# Substitutions in a minibinder against a bacterial ASCH domain-containing protein

The target is a bacterial ASCH domain-containing protein.

Target sequence: MNQQTKIEQFWQSYLATLSAGEPSRSLTYVVDQFADTPEAATKVGKLVRDGVKTTTSSLVWGLEEIGEALPAVGQIELIVDGQGEPLCIIEVTDVEIKPFNAVDAQFAFDYGEGDRTLAGWLRDNWDFYARWCIEIGRTPSETMPIAFQRFRVLYP

Starting binder sequence: MDKTFELEAKRRNVIYDVSISREEFDDNRYAIIKFNSRLAGSKYSRPRSIRIPLDDEADDDEFDAIVDAVKDYFRARGFEVDEVE

Structure prediction before any mutation:
Amino acid sequence: MNQQTKIEQFWQSYLATLSAGEPSRSLTYVVDQFADTPEAATKVGKLVRDGVKTTTSSLVWGLEEIGEALPAVGQIELIVDGQGEPLCIIEVTDVEIKPFNAVDAQFAFDYGEGDRTLAGWLRDNWDFYARWCIEIGRTPSETMPIAFQRFRVLYP
Amino acid sequence: MDKTFELEAKRRNVIYDVSISREEFDDNRYAIIKFNSRLAGSKYSRPRSIRIPLDDEADDDEFDAIVDAVKDYFRARGFEVDEVE
Repeated sequence: MNQQTKIEQFWQSYLATLSAGEPSRSLTYVVDQFADTPEAATKVGKLVRDGVKTTTSSLVWGLEEIGEALPAVGQIELIVDGQGEPLCIIEVTDVEIKPFNAVDAQFAFDYGEGDRTLAGWLRDNWDFYARWCIEIGRTPSETMPIAFQRFRVLYP
Repeated sequence: MDKTFELEAKRRNVIYDVSISREEFDDNRYAIIKFNSRLAGSKYSRPRSIRIPLDDEADDDEFDAIVDAVKDYFRARGFEVDEVE
């Protein structure tokens, strides 16, 4: 079975769980993965599926550089692993732009990666966003704008 | 399965490889926009797709309108859009 067929079957399985009044066939959805390597995409995607990771973040300057809009609250995403296999379906529930250093311990815990501490989040994401800043010709800053996002698992 | 349109969108060192196809799975028809954003000279790359359901009466004009909307999206953001055969 090819990847497109597996994705479609997974989506149809989700639609089958919806109430009879839902306009299930008219929904547009995005297929995406977490992280930029197959191994990380699988690991992080499973954290999302299992409810361990319920937040994510993005460097606003990076999104601007690549011409990518922030996801909208209510956006539906089918998450795949690093091999393109479906893992779960999520809904974006909150998006806030705040300085890097405005992150709090609850967000870092809900981020679900590493040791789930504020200090760990700050260290790991500083390293990641600083590399992004160099790639796009920006100077890293503790007040650099971050899009802080929350989401929930809809399926399975 | 019978229609696919490919384009490349470039702005500075940002490159998008885009494929727009019409596909059918059982009785469900979709316009599928596959795109991969990358930075020239970098290992950054992010593949994604958008799945747009089509009604039973959707025709080639609807598909062509989606293609035009994708081109307009990139042009509005300052990208240079080129068709790939």

Every structure and binding outcome here comes from computation, and none has been measured.

## The binder's sheet and an adjoining loop

The predicted outcome of lysine in place of the binder's Asn13 is a complex about as stable as with the starting design, our first baseline. In this loop, asparagine only grazes the target's Glu65, while lysine forms a salt bridge and a backbone hydrogen bond with the target's Glu135. Exposed ion pairs often gain little over contact with water, which may apply here. Asn13 stays.

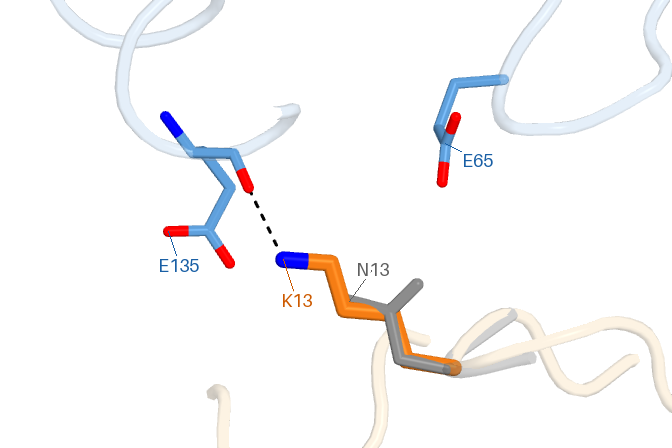
Lysine in place of Asn13 near the target's Glu65 and Glu135, with the old side chain gray, the new one orange and target residues blue. Only one of the repeated predictions is pictured each time, with dashes for its possible hydrogen bonds; a bond that most other predictions lack is treated as absent in the text.

Swapping in methionine for the binder's Ser49 is expected to make it a much weaker binder. Serine, on strand 4, pairs backbone to backbone with the target's Val31. The variant has no reliable predicted placement on the target, so crowding by the longer side chain is only a guess. Serine is kept.

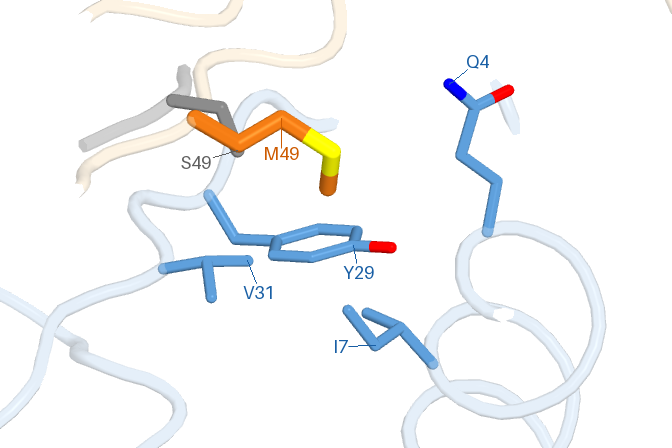
Methionine in place of Ser49, with the target's Gln4, Ile7, Tyr29 and Val31.

The model suggests that glutamate in place of the binder's Asn36 raises affinity. Neither residue makes steady target contact from this spot on strand 3. The binder's Phe25 gains packing against the target's Gln4, but the contacts offer no direct explanation. This variant becomes the baseline.

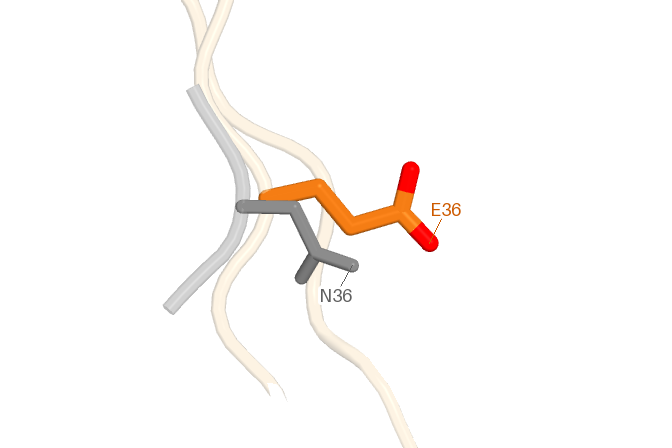
Glutamate in place of Asn36, with no target residue close enough to draw.

Glycine in place of the binder's Tyr30 severely compromises predicted affinity. From strand 3, tyrosine both packs against and hydrogen-bonds to Glu8 in a target helix. Glycine does neither, and the binder's Asn28 and Arg51 also lose hydrogen bonds to that helix. New packing elsewhere evidently cannot compensate, and glycine may also loosen the strand. Tyr30 remains.

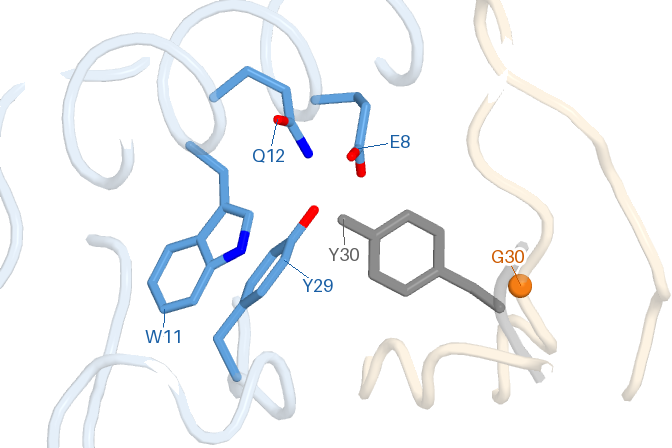
Glycine in place of Tyr30, with the target's Glu8, Trp11, Gln12 and Tyr29.

Introduced into the baseline, isoleucine in place of Ser49 greatly impairs modelled binding. It preserves the backbone bond to the target's Val31 and adds packing there, yet the binder's Asn28, Arg51 and Pro53 lose contacts. Together with methionine, this suggests that bulk at position 49 disturbs how the paired strands sit. Serine stays.

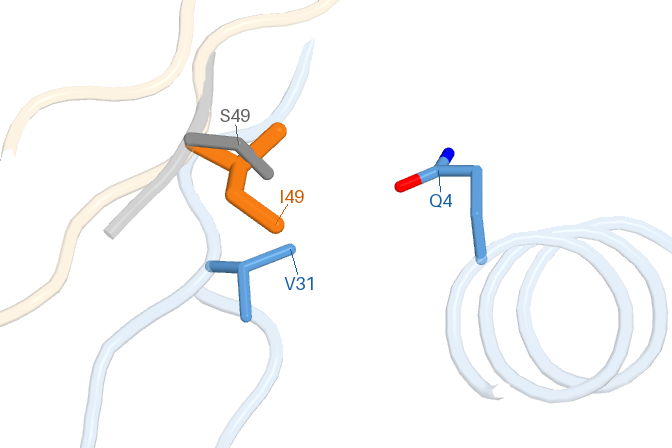
Isoleucine in place of Ser49, with the target's Gln4 and Val31.

## The target's Glu65–Ile66 patch and the paired strands

Phenylalanine in place of the binder's Tyr16, on strand 2, is predicted to destabilize the complex. Both rings pack against the target's Ile66, but only tyrosine has a hydroxyl to hydrogen-bond with its backbone. Leaving that backbone group without its partner is the likely cost, and the substitution is dropped.

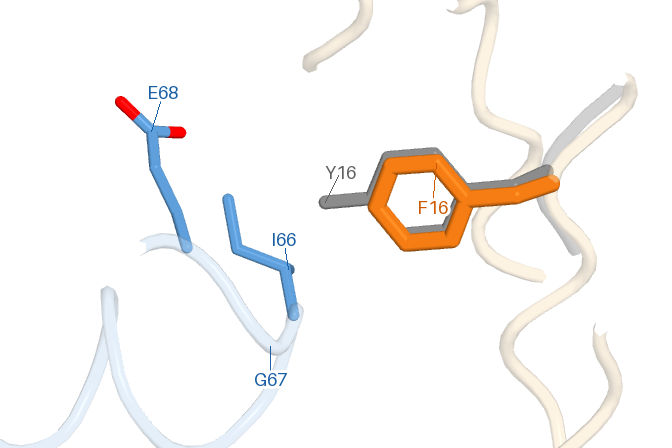
Phenylalanine in place of Tyr16, with the target's Ile66, Gly67 and Glu68.

Swapping in valine for the binder's Arg51 should give a stronger binder, according to the model. Valine keeps the backbone pairing and packing with the target's Tyr29, while giving up arginine's hydrogen bond to Gln4 and packing on Val31. The binder's Ile32 now packs against that Gln4. Valine favors strand geometry and has little flexibility to lose, which may suit strand 4. It joins Glu36 in the baseline.

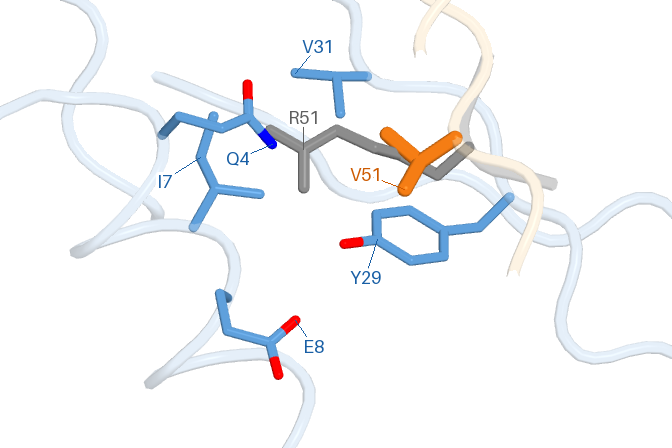
Valine in place of Arg51, with the target's Gln4, Ile7, Glu8, Tyr29 and Val31.

The model suggests that tyrosine in place of the binder's Arg12 lowers affinity. Arginine reaches from its loop to form a salt bridge with the target's Glu65, whereas the uncharged ring finds no steady partner. The lost charge pairing probably matters, and arginine is retained.

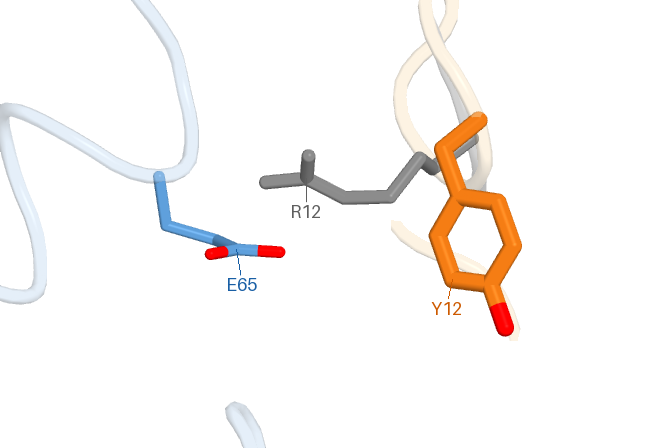
Tyrosine in place of Arg12, with the target's Glu65.

## The target's acidic residues and Gly67

Tyrosine in place of the binder's Arg46 compromises predicted affinity. This strand 4 arginine forms salt bridges with the target's Asp32 and Glu68. Tyrosine instead packs against the target's Gln33, Ala35 and Asp36, apparently a poor exchange for a positive charge between carboxylates. The baseline stands.

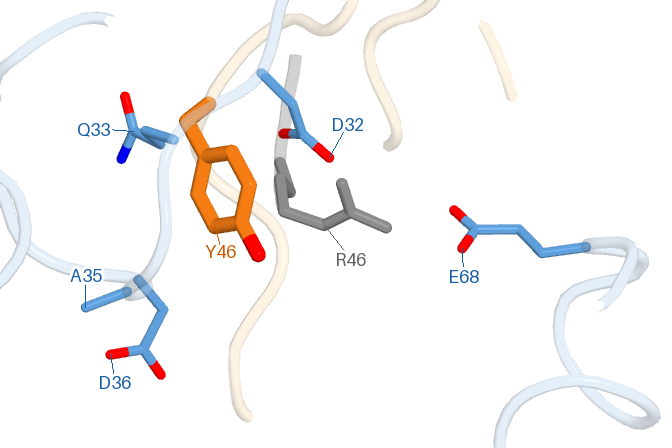
Tyrosine in place of Arg46, with the target's Asp32, Gln33, Ala35, Asp36 and Glu68.

Placed in the baseline, isoleucine instead of Arg12 impairs computed binding. As with tyrosine, the salt bridge to the target's Glu65 disappears and no steady contact replaces it. An aromatic and an aliphatic residue faring alike points to charge as the useful feature, so Arg12 stays.

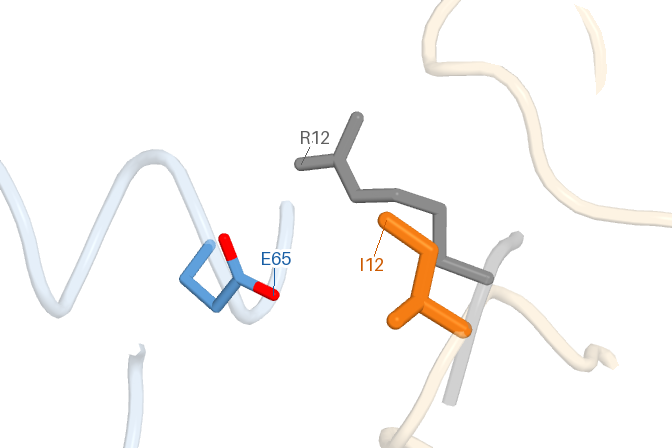
Isoleucine in place of Arg12, with the target's Glu65.

The predicted outcome of asparagine in place of the binder's Arg48 is a far less stable complex. Asparagine still packs against the target's Asp32 from strand 4, but the salt bridges to Asp32 and Glu68 are gone. The disturbance seems to spread: the binder's Tyr30 loses its hydrogen bond to the target's Glu8, and the binder's Glu23 comes near that like-charged residue. The variant is set aside.

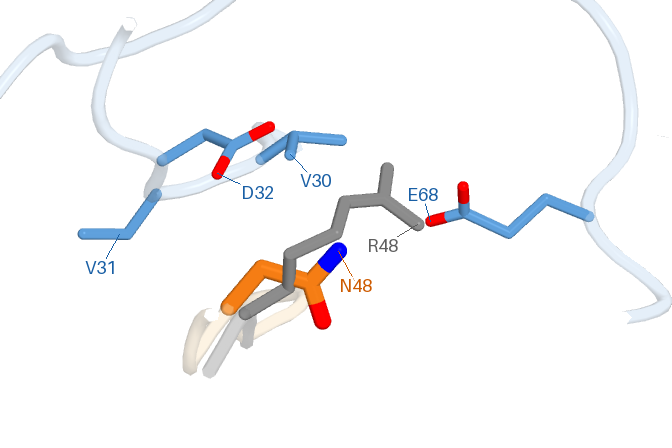
Asparagine in place of Arg48, with the target's Val30, Val31, Asp32 and Glu68.

Swapping in leucine for the binder's Phe79 is expected to weaken binding greatly. This loop phenylalanine lies against the target's Gly67, while leucine makes no steady contact. Glycine leaves its backbone exposed, and a broad, flat ring plausibly covers it better than a shorter, branched side chain. Phe79 is kept.

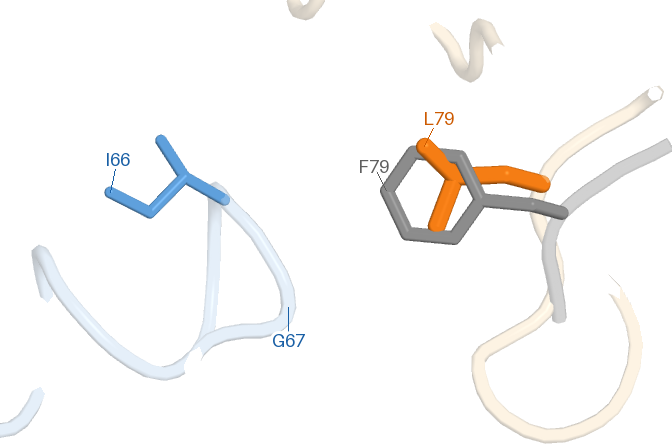
Leucine in place of Phe79, with the target's Ile66 and Gly67.

The model suggests that glutamine in place of the binder's Arg48 leaves affinity about where it was. Glutamine also forfeits the salt bridges, but it hydrogen-bonds to the target's Asp32 as well as packing against it. Since the shorter asparagine lacks that bond, reaching Asp32 with a polar group seems more important than charge. The baseline keeps arginine.

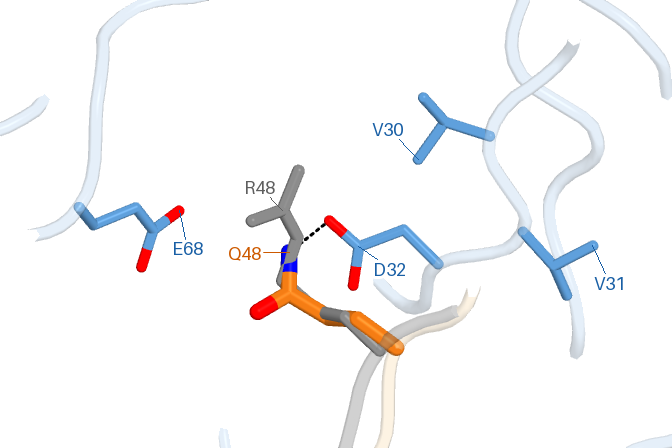
Glutamine in place of Arg48, with the target's Val30, Val31, Asp32 and Glu68.

## The target's Ile66 loop and Trp132 helix

Asparagine in place of the binder's Tyr16 boosts predicted affinity. It gives up the ring's packing but keeps a hydrogen bond to the backbone of the target's Ile66, the very bond phenylalanine lacks. The binder's Ser37 now packs against Ile66, and its Leu39 and Tyr44 against the target's Trp132, although its Arg48 and Arg77 lose some packing. A smaller donor may let these surfaces settle closer. Asn16 enters the baseline.

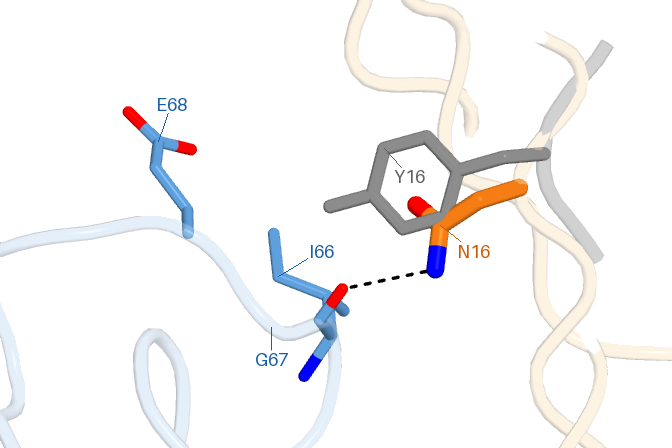
Asparagine in place of Tyr16, with the target's Ile66, Gly67 and Glu68.

Introduced into this updated baseline, tyrosine in place of Arg46 again impairs modelled binding. It now hydrogen-bonds to the target's Asp32, but loses arginine's salt bridges to Asp32 and Glu68 and its packing on Ile66. The binder's Leu39 and Tyr44 also let go of the target's Trp132. A neutral hydrogen bond seems insufficient here, and arginine remains.

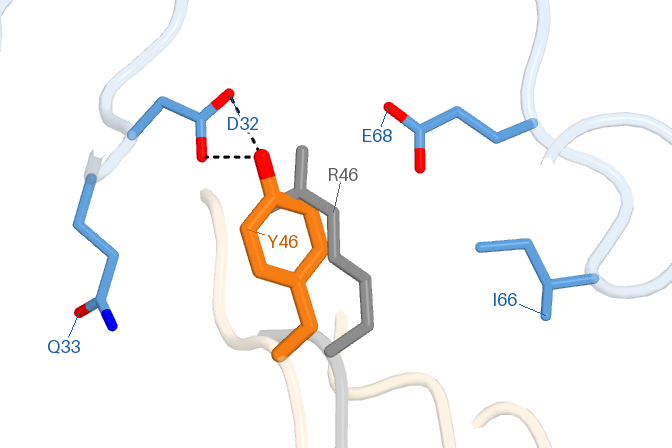
Tyrosine in place of Arg46, with the target's Asp32, Gln33, Ile66 and Glu68.

Isoleucine in place of the binder's Leu39, on strand 3, leaves the predicted stability of the complex about the same. Both pack against the target's Trp132, though only leucine also touches Glu135. Hydrophobic contact with the tryptophan appears to be enough, and leucine stays.

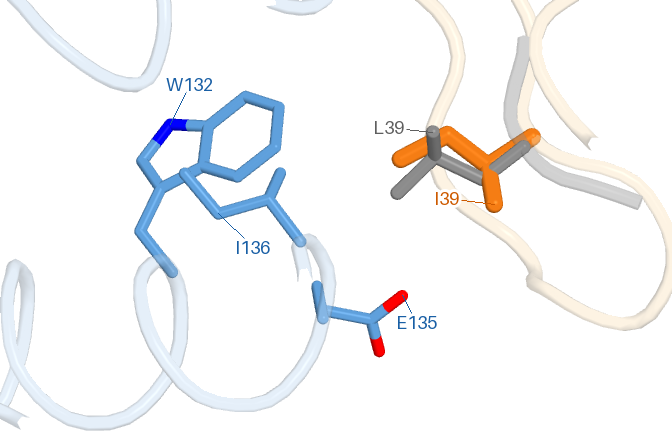
Isoleucine in place of Leu39, with the target's Trp132, Glu135 and Ile136.

Swapping in arginine for the binder's Phe74 is predicted to give a much weaker binder. This helix phenylalanine only brushes the target's Ile66 and Gly67, and arginine makes no steady contact. Yet the binder's Tyr73 loses its bond to the target's Gly67, its Arg46 the bridge to Glu68, and its Leu39 the packing on Trp132. Phe74 may therefore support the binder's own fold, and it is retained.

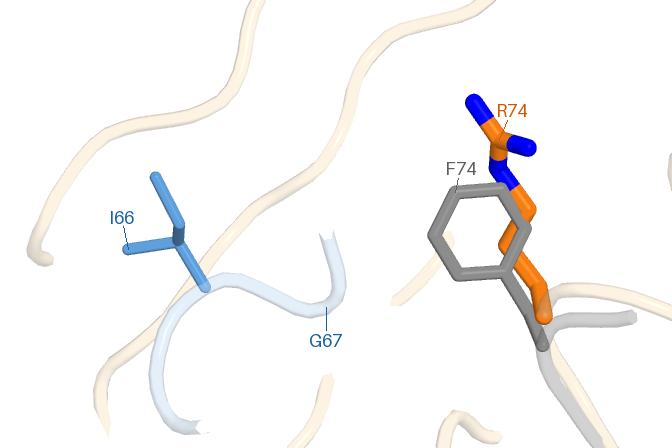
Arginine in place of Phe74, with the target's Ile66 and Gly67.

The model suggests that histidine in place of the binder's Tyr73 leaves affinity essentially unchanged. From the helix, tyrosine hydrogen-bonds to the backbone of the target's Gly67 and Ala69 and packs on Gly67. Histidine keeps the Gly67 bond and packs on Ala69, while the binder's Phe74 and Arg77 pack on Gly67. Either polar ring seems adequate, and tyrosine stays.

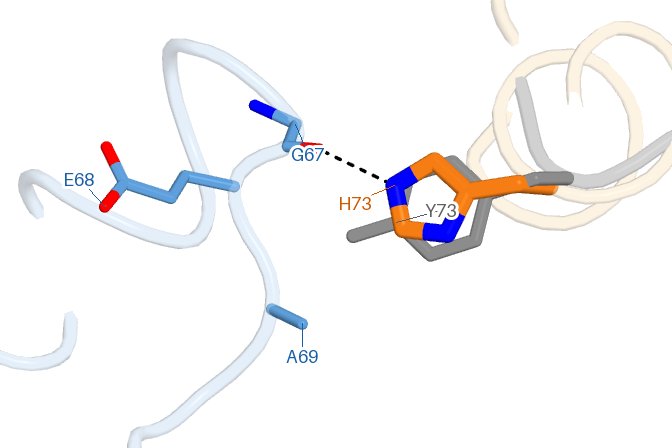
Histidine in place of Tyr73, with the target's Gly67, Glu68 and Ala69.

## What the target wants from a binder

The best design carries Asn16, Glu36 and Val51. It is predicted to bind far better than the starting design, with a confidently modelled interface.

Final binder sequence: MDKTFELEAKRRNVINDVSISREEFDDNRYAIIKFESRLAGSKYSRPRSIVIPLDDEADDDEFDAIVDAVKDYFRARGFEVDEVE

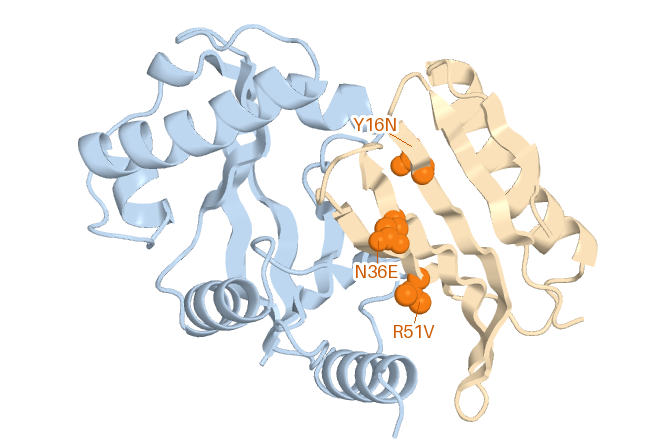
The final complex, with the target pale blue, the binder pale orange and side chains that differ from the start as orange spheres.

The predictions favor a binder strand paired with the target's Tyr29 and Val31, with small serine at binder position 49 and valine over arginine at 51. Along the target's Ile66 loop, they favor a compact hydrogen-bond donor at binder position 16, a polar ring at 73 and phenylalanine at 79. The target's helices are met by the binder's Tyr30 at Glu8 and by leucine or isoleucine at binder position 39 against Trp132.

For the target's acidic residues, the predictions favor arginine at binder position 12 facing Glu65 and at 46 facing Asp32 and Glu68, while position 48 accepts arginine or glutamine. Glutamate is preferred at 36 for reasons that remain unclear.

They argue against bulk at binder position 49, uncharged replacements at 12 and 46, a side chain at 48 too short to bond with the target's Asp32, and losing the hydrogen bond at 16. They also argue against removing the rings at 30, 74 and 79, even where a ring scarcely meets the target.